# Shaping a minibinder against a CarD-like protein

The surface this binder covers is built around an exposed β-strand edge, flanked by hydrophobic side chains from nearby strands, loops and a helix. It belongs to a CarD-like/TRCF RNAP-interacting domain-containing protein from Bacillota.

Target sequence, possibly one domain of the protein: MFQVGDKVLYPMYGAGIIDSIEEKEVLGVKGQYYLLNIPHVNMEIMIPVGKAEDLGIRQVVNSEVVDDVLRFFFEGDTDPVMFESNNRFYRDINKKKMKSGDIYQESEIIRDLTRKSNLHKLGMEDNNMLHTALQLVTSEIVQVKGIEMEKAVEMLQSVINQAKEEKEKQEALG

Starting binder, 80 residues: MTSEELIEYLEKKVDENEFKGMSVEEALEKLEEIAKEYNLIPMVIKKKYEGKIYTFYALEDLEADDDDPYKRVVLTVEKE

Predicted starting complex, target first:
């Protein structure tokens, strides 16, 4: 059970704060509801207290995990088959990652699609998926580090650019 | 939200024709039972856009696939 003031991640919507717990009746269902404020999209969401975990809502990660995520973009390989046009299998896998609420899986989407975009222009669905994953991860960084959204975006983009430059440098040496 | 919209949603979700002809109030009473049985989650979403507040009353089906068009159904939209 979350408390008022807890910073949480709602999959697909992003990170926010439990503003209150209120007794409400919504569509005939009476009970306690969290009032969740998600600032970066100007949304407030009321959900039943007993269903929050079923919806995949979790507390935001700690700062150490964010630091691990930032290092993640320098690591790992991307399956070359993912770079082929119309690869529905990997788009379905990425859809699952997006909905998992797992910051490492969301970061895998960012890493893989960024690497793909370095080779050729992303299609509309891949581009939307990359944009959504970036918003989810940056919104969580905002809540974990207590910084402005613009700064979290700059931080993440800087790391992504550095990882791209490092990988290009390694390829040129080989 | 009209009684027809609510009834259509309920019939689609549970694939039954027993809701036909219900009033909105009767359908809402039935909705409470169905929400418990089929794990449907009521929610309110308020979004501020261009200085206006939009309030959405919705149901989400936890057991539906995420690409199911009935994964989340908006039942009522109010504009402030």
């Amino acid at each position: 059970m979350f408390q008022v003031g807890d910073k949480v991640l709602y999959p697909m919507y992003g990170a926010g704060i439990i503003d209150s717990i209120e007794e409400k009746e919504v569509l005939g269902v009476k009970g306690q509801y969290y009032l969740l404020n998600i600032p970066h999209v100007n949304m407030e969401i009321m959900i039943p207290v007993g269903k929050a975990e079923d919806l995949g809502i979790r507390q935001v990660v700690n700062s150490e995990v964010v630091d691990d995520v930032l290092r993640f973009f320098f690591e790992g390989d991307t399956d070359p088959v993912m770079f082929e046009s119309n690869n529905r299998f990997y788009r379905d896998i990425n859809k699952k990652k997006m909905k998992s609420g797992d910051i490492y899986q969301e970061s895998e989407i960012i890493r893989d699609l960024t690497r793909k975009s370095n080779l050729h222009k992303l299609g509309m669905e891949d581009n939307n998926m990359l944009h959504t994953a970036l918003q989810l991860v940056t919104s969580e960084i905002v809540q974990v580090k207590g910084i402005e959204m613009e700064k979290a975006v700059e931080m993440l983009q800087s790391v992504i650019n550095q990882a791209k430059e490092e990988k290009e440098k390694q390829e040129a040496l080989g | 939200m009209t009684s027809e919209e609510l009834i259509e949603y309920l019939e689609k979700k549970v694939d039954e024709n027993e809701f036909k002809g219900m009033s909105v109030e009767e359908a809402l009473e039935k909705l409470e039972e169905i929400a418990k049985e089929y794990n449907l989650i009521p929610m309110v979403i308020k979004k501020k856009y261009e200085g206006k507040i939009y309030t959405f009353y919705a149901l989400e089906d936890l057991e539906a696939d995420d690409d199911d068009p009935y994964k989340r159904v908006v039942l009522t939209v109010e504009k402030e």

The binder's first strand pairs with that edge, its V44, K46 and K48 forming backbone hydrogen bonds to target M46, E44 and N42. Every structure and effect on binding here is a computed prediction, not a measurement. Each mutant is built from and compared with the working design, the best one so far.

## L6I

Binder L6, in the first helix, has no consistent target contact. Once L6I is made, the binder is expected to grip about as tightly as before. Isoleucine finds no lasting partner either, which may explain the tolerance. L6 stays.

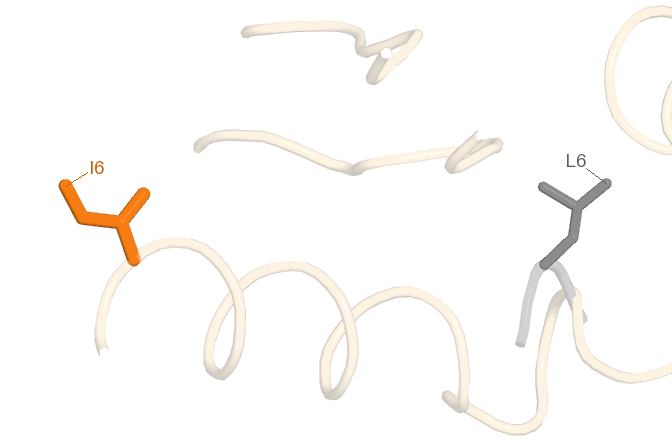
L6I, with the old binder laid onto the new pose, the old side chain gray and the new orange; target residues, blue in other close-ups, are too distant to draw. Only one of the repeated predictions is pictured each time, with dashes for its possible hydrogen bonds; the discussion ignores those that don't recur across predictions.

## M43P

Binder M43, in the pairing strand, rests against target I47 and L55. M43P probably impairs binding severely. No reliable bound arrangement emerges. Proline lacks methionine's reach and restricts the backbone, so it may spoil both packing and strand geometry. M43 stays.

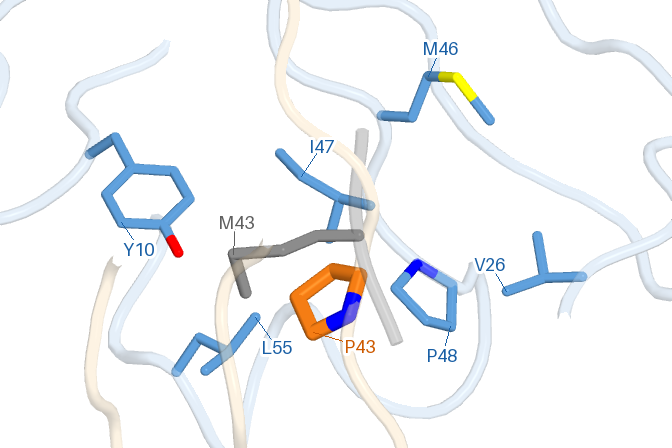
M43P among target Y10, V26, M46, I47, P48 and L55.

## I45L

Binder I45, on the same strand, meets the target's own I45. Predicted binding after I45L is about the same. Leucine keeps that contact and also reaches target Y13 and M43, suggesting that either aliphatic shape serves. The extra contacts bring no clear gain, so isoleucine remains.

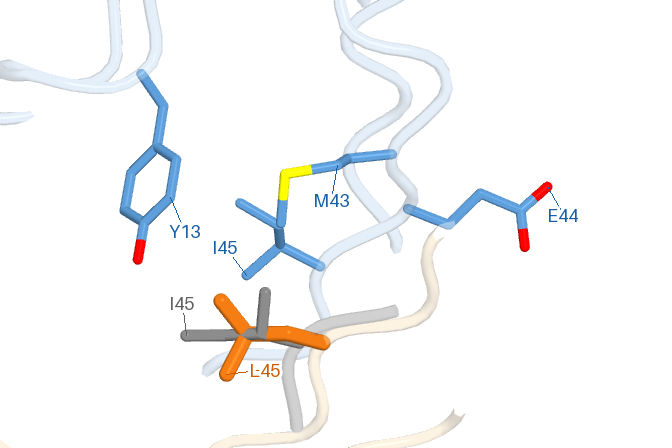
I45L beside target Y13, M43, E44 and I45.

## L62M

Binder L62 sits in a loop against target D54 and L55. With L62M, the binder is expected to grip more loosely. Its placement becomes uncertain, so no new contacts can be assigned. Methionine is hydrophobic too, hinting that leucine's branched shape matters. L62 stays.

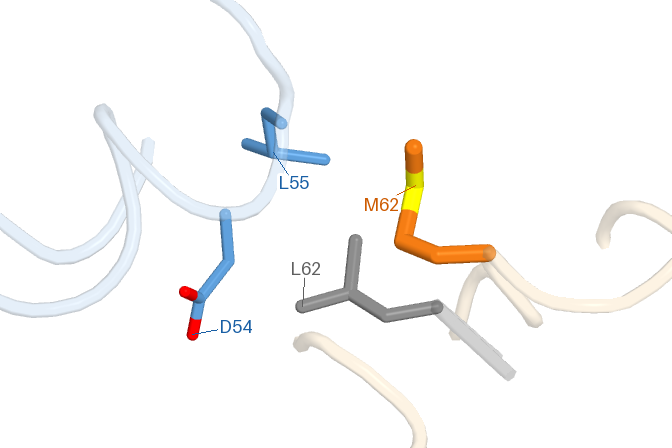
L62M beside target D54 and L55.

## L62K

L62K replaces the same leucine, next to target D54 and L55, with a positive charge. It probably impairs binding. Again the binder has no dependable placement. Lysine could in principle pair with aspartate, but like methionine it is flexible and unbranched, and may fit less snugly. Leucine is retained.

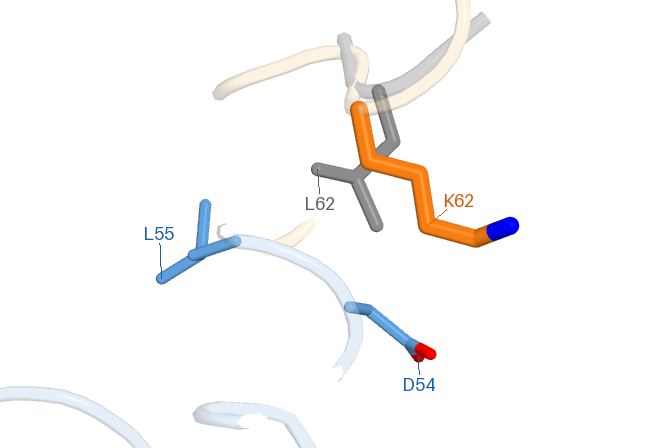
L62K beside target D54 and L55.

## Y38K

Binder Y38 lies in a loop, without a persistent target contact. Predicted binding after Y38K is stronger. Lysine has no steady partner either, but binder L6 now meets target Y13, so the benefit may be indirect. This mutant becomes the working design.

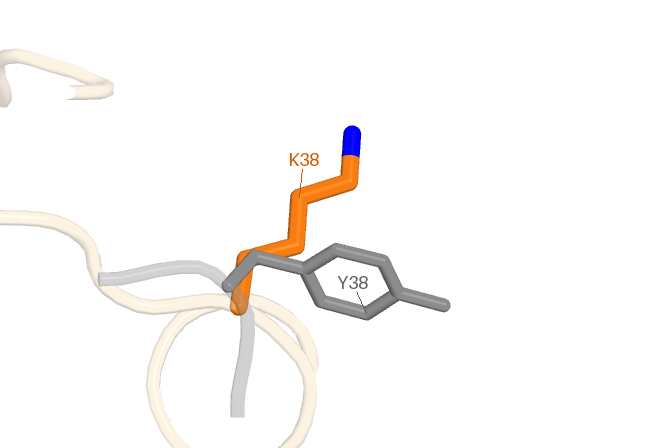
Y38K, with no target residue near enough to draw.

## E32K and K47V

Binder E32, in the second helix, has no regular target partner. Binder K47, in the pairing strand, hydrogen-bonds to the backbone of target V41 and lies against target M43. Once E32K and K47V are made, the binder is expected to grip far more tightly.

K32 leans on target L27, while V47 only grazes target V41 and N42. Binder S3 now bonds to the target V41 backbone and binder Y70 to target Y13, although binder L62 leaves target L55. Lysine's hydrocarbon stem may suit L27, and valine generally favors strands, but neither mutation can be credited alone. Both are carried forward.

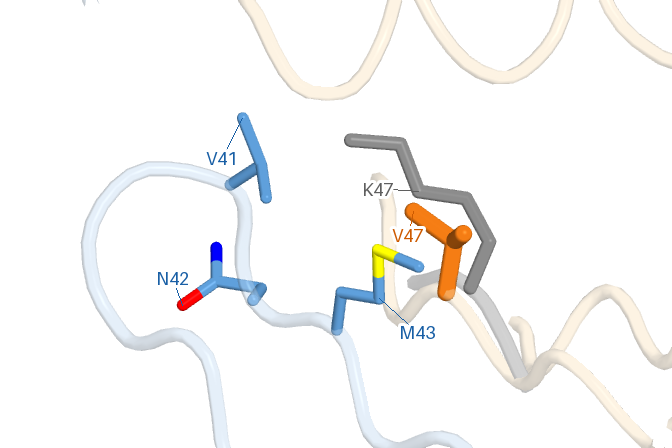
K47V beside target V41, N42 and M43.

## S3I

Binder S3, in the first helix, hydrogen-bonds to the target V41 backbone. S3I probably impairs binding. Isoleucine nestles against target V41 and N42, and the pairing strand gains contacts. However, the serine hydroxyl is gone, and binder Y70 loses its bond to target Y13. These polar losses may outweigh the gains. S3 stays.

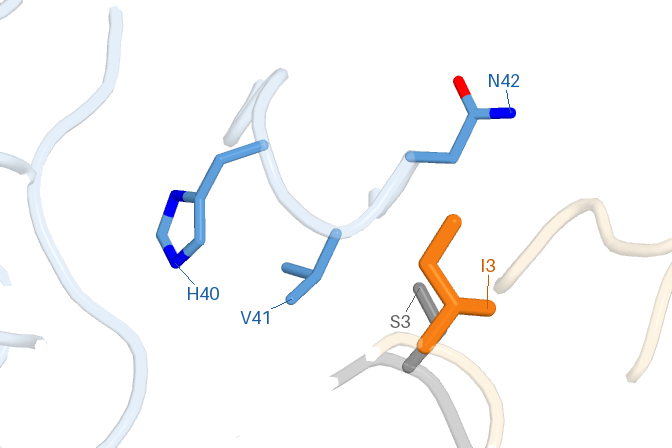
S3I beside target H40, V41 and N42.

## V44I

Binder V44 touches target V26 and pairs with the backbone of target M46. Modelled binding after V44I is weaker. Isoleucine preserves both interactions and adds packing against M46, but binder L6 parts from target Y13. The extra bulk may shift how the binder sits. Valine is retained.

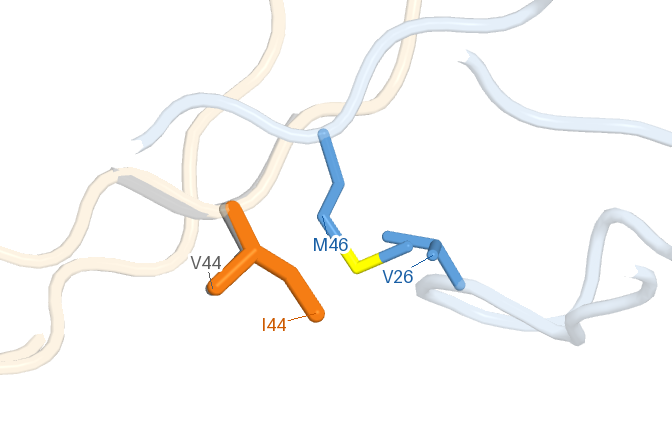
V44I beside target V26 and M46.

## A35V

Binder A35, in the second helix, just brushes target L27 and V29. With A35V, the binder is expected to hold the target more loosely. Valine presses on L27, but the salt bridge from binder D67 to target K95 disappears, as does the bond from binder Y70 to target Y13. A larger, β-branched residue may disturb the helix or its position. A35 stays.

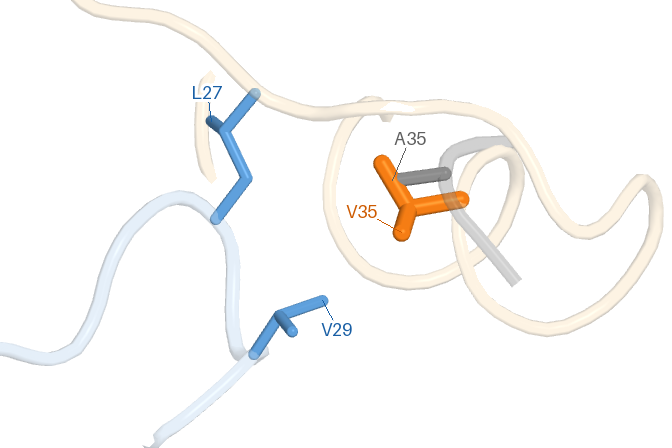
A35V beside target L27 and V29.

## K32Y and L59W

Binder K32 and L59, the latter in the second strand, both contact target L27. Together, K32Y and L59W probably impair binding. W59 still meets L27, now joined by binder L28, but Y32 disengages. Binder Y70 moves against target M12, and binder R72 replaces it in bonding to target Y13. Two large rings may force this rearrangement, though their effects cannot be separated. Neither is kept.

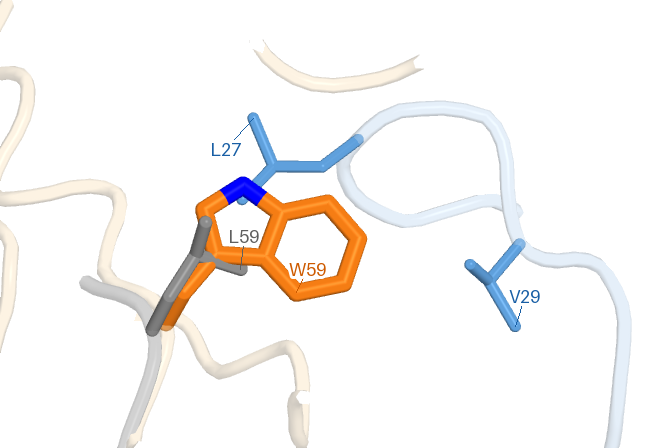
L59W beside target L27 and V29.

## M1F and L59Q

The binder's terminal M1 skims target M12, H40, V41, H131 and Q135, while its L59 covers target L27. Predicted binding after M1F and L59Q is weaker. F1 bonds through its backbone to target Q135, and Q59 still touches L27, but binder D67 and Y70 lose their links to target K95 and Y13. Polar glutamine may suit L27 poorly, although either mutation could be responsible. Both are dropped.

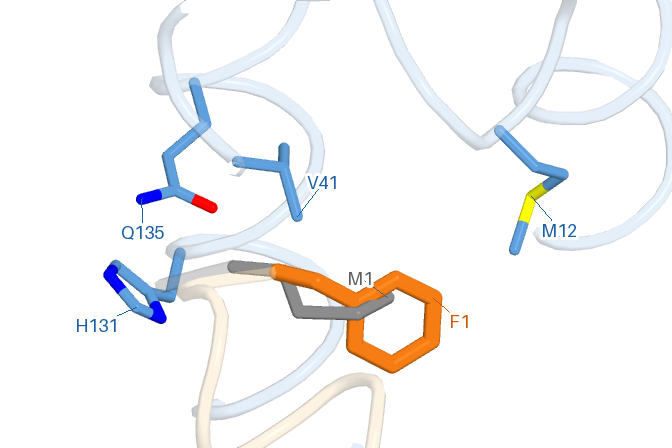
M1F among target M12, V41, H131 and Q135.

## E60Y

Binder E60, in the second strand, lies against target L55. Once E60Y is made, the binder is expected to grip more tightly. Tyrosine keeps that contact, and binder Y70 gains one with target M12. An aromatic ring is plausibly a better neighbor for leucine than a charged carboxylate. This mutant becomes the working design.

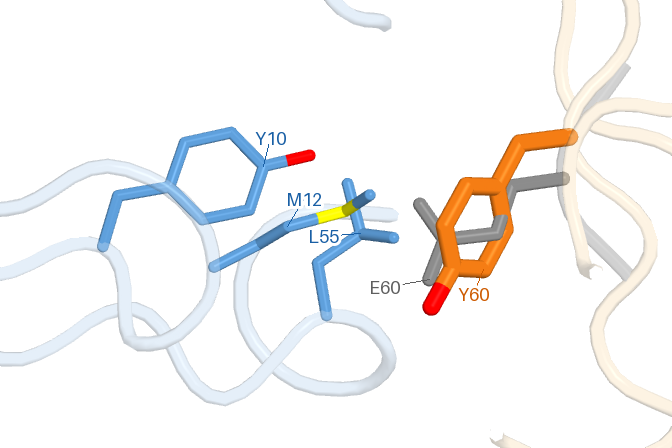
E60Y beside target Y10, M12 and L55.

## M1Y and I41T

Binder M1 now bonds through its backbone to target Q135. Binder I41, in the pairing strand, sits against target P48, K51 and L55. M1Y with I41T probably impairs binding greatly.

Y1 only brushes the target, and T41 meets target Y33 and P48 while leaving K51 and L55. Other contacts form along the strands, but binder P42, M43 and Y9 lose target P48, I47 and M12, respectively. Smaller, polar threonine may unsettle this hydrophobic cluster, though it is not tested alone. Neither mutation is kept.

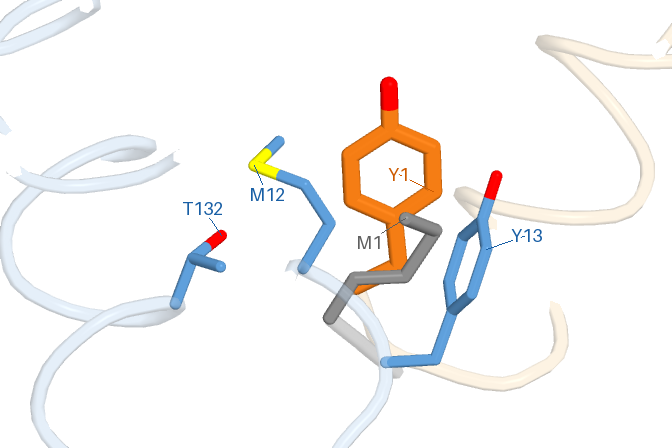
M1Y, with the old binder laid onto the new pose, near target M12, Y13 and T132.

## A58S

Binder A58, in the second strand, makes only glancing contact with target L27. Computed binding after A58S is weaker. Serine touches L27 just as lightly, while binder Y9 loses target M12. The local contacts do not explain the result. A58 stays.

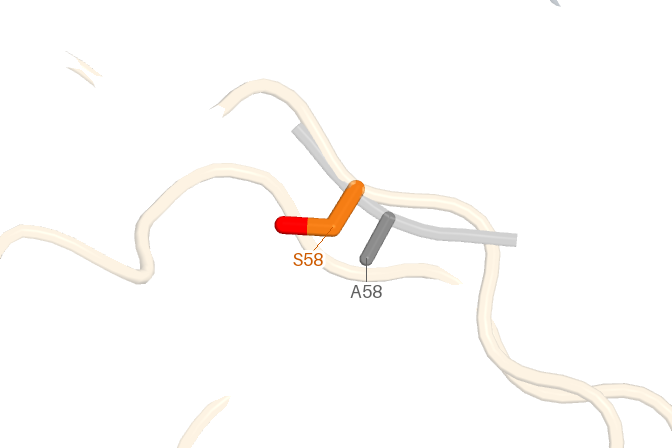
A58S, with no target residue near enough to draw.

## E32K, Y38K, K47V and E60Y together

The best design overall carries these four mutations. It is predicted to bind far better than the starting binder, and its interface is modelled with confidence.

Final sequence: MTSEELIEYLEKKVDENEFKGMSVEEALEKLKEIAKEKNLIPMVIKVKYEGKIYTFYALYDLEADDDDPYKRVVLTVEKE

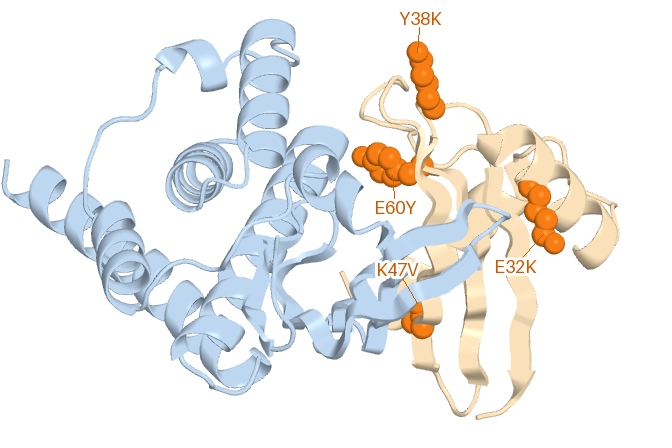
The final complex, with the target pale blue, the binder pale orange and side chains that differ from the start as orange spheres.

## What this target wants from a binder

The predictions favor a strand that pairs with the target's edge through the backbones of binder V44, K46 and K48. Hydrophobic binder I41, P42 and M43 cover the surface around target I47, P48 and L55. Valine is preferred to isoleucine at binder position 44, while position 45 accepts isoleucine or leucine. Near target D54 and L55, the favored binder residues are aromatic Y60 and branched L62.

Around this core, binder L31, K32, Y57 and L59 surround target L27, and binder L6, Y9 and Y70 cover target M12 and Y13. Hydroxyl-bearing binder S3 and Y70 supply hydrogen bonds, and Y70's bond to target Y13 is missing in several mutants predicted to be weaker. Binder K38 is favored despite lacking a steady contact, while K32 and V47 are supported only as a pair.

The predictions argue against proline at binder position 43, flexible unbranched residues at 62, added bulk at 3, 35 or 44, and serine at 58. They also disfavor the tested pairs that replace binder I41 or L59. A side chain that gains local packing can cost contacts elsewhere, so each mutation is best judged across the whole interface.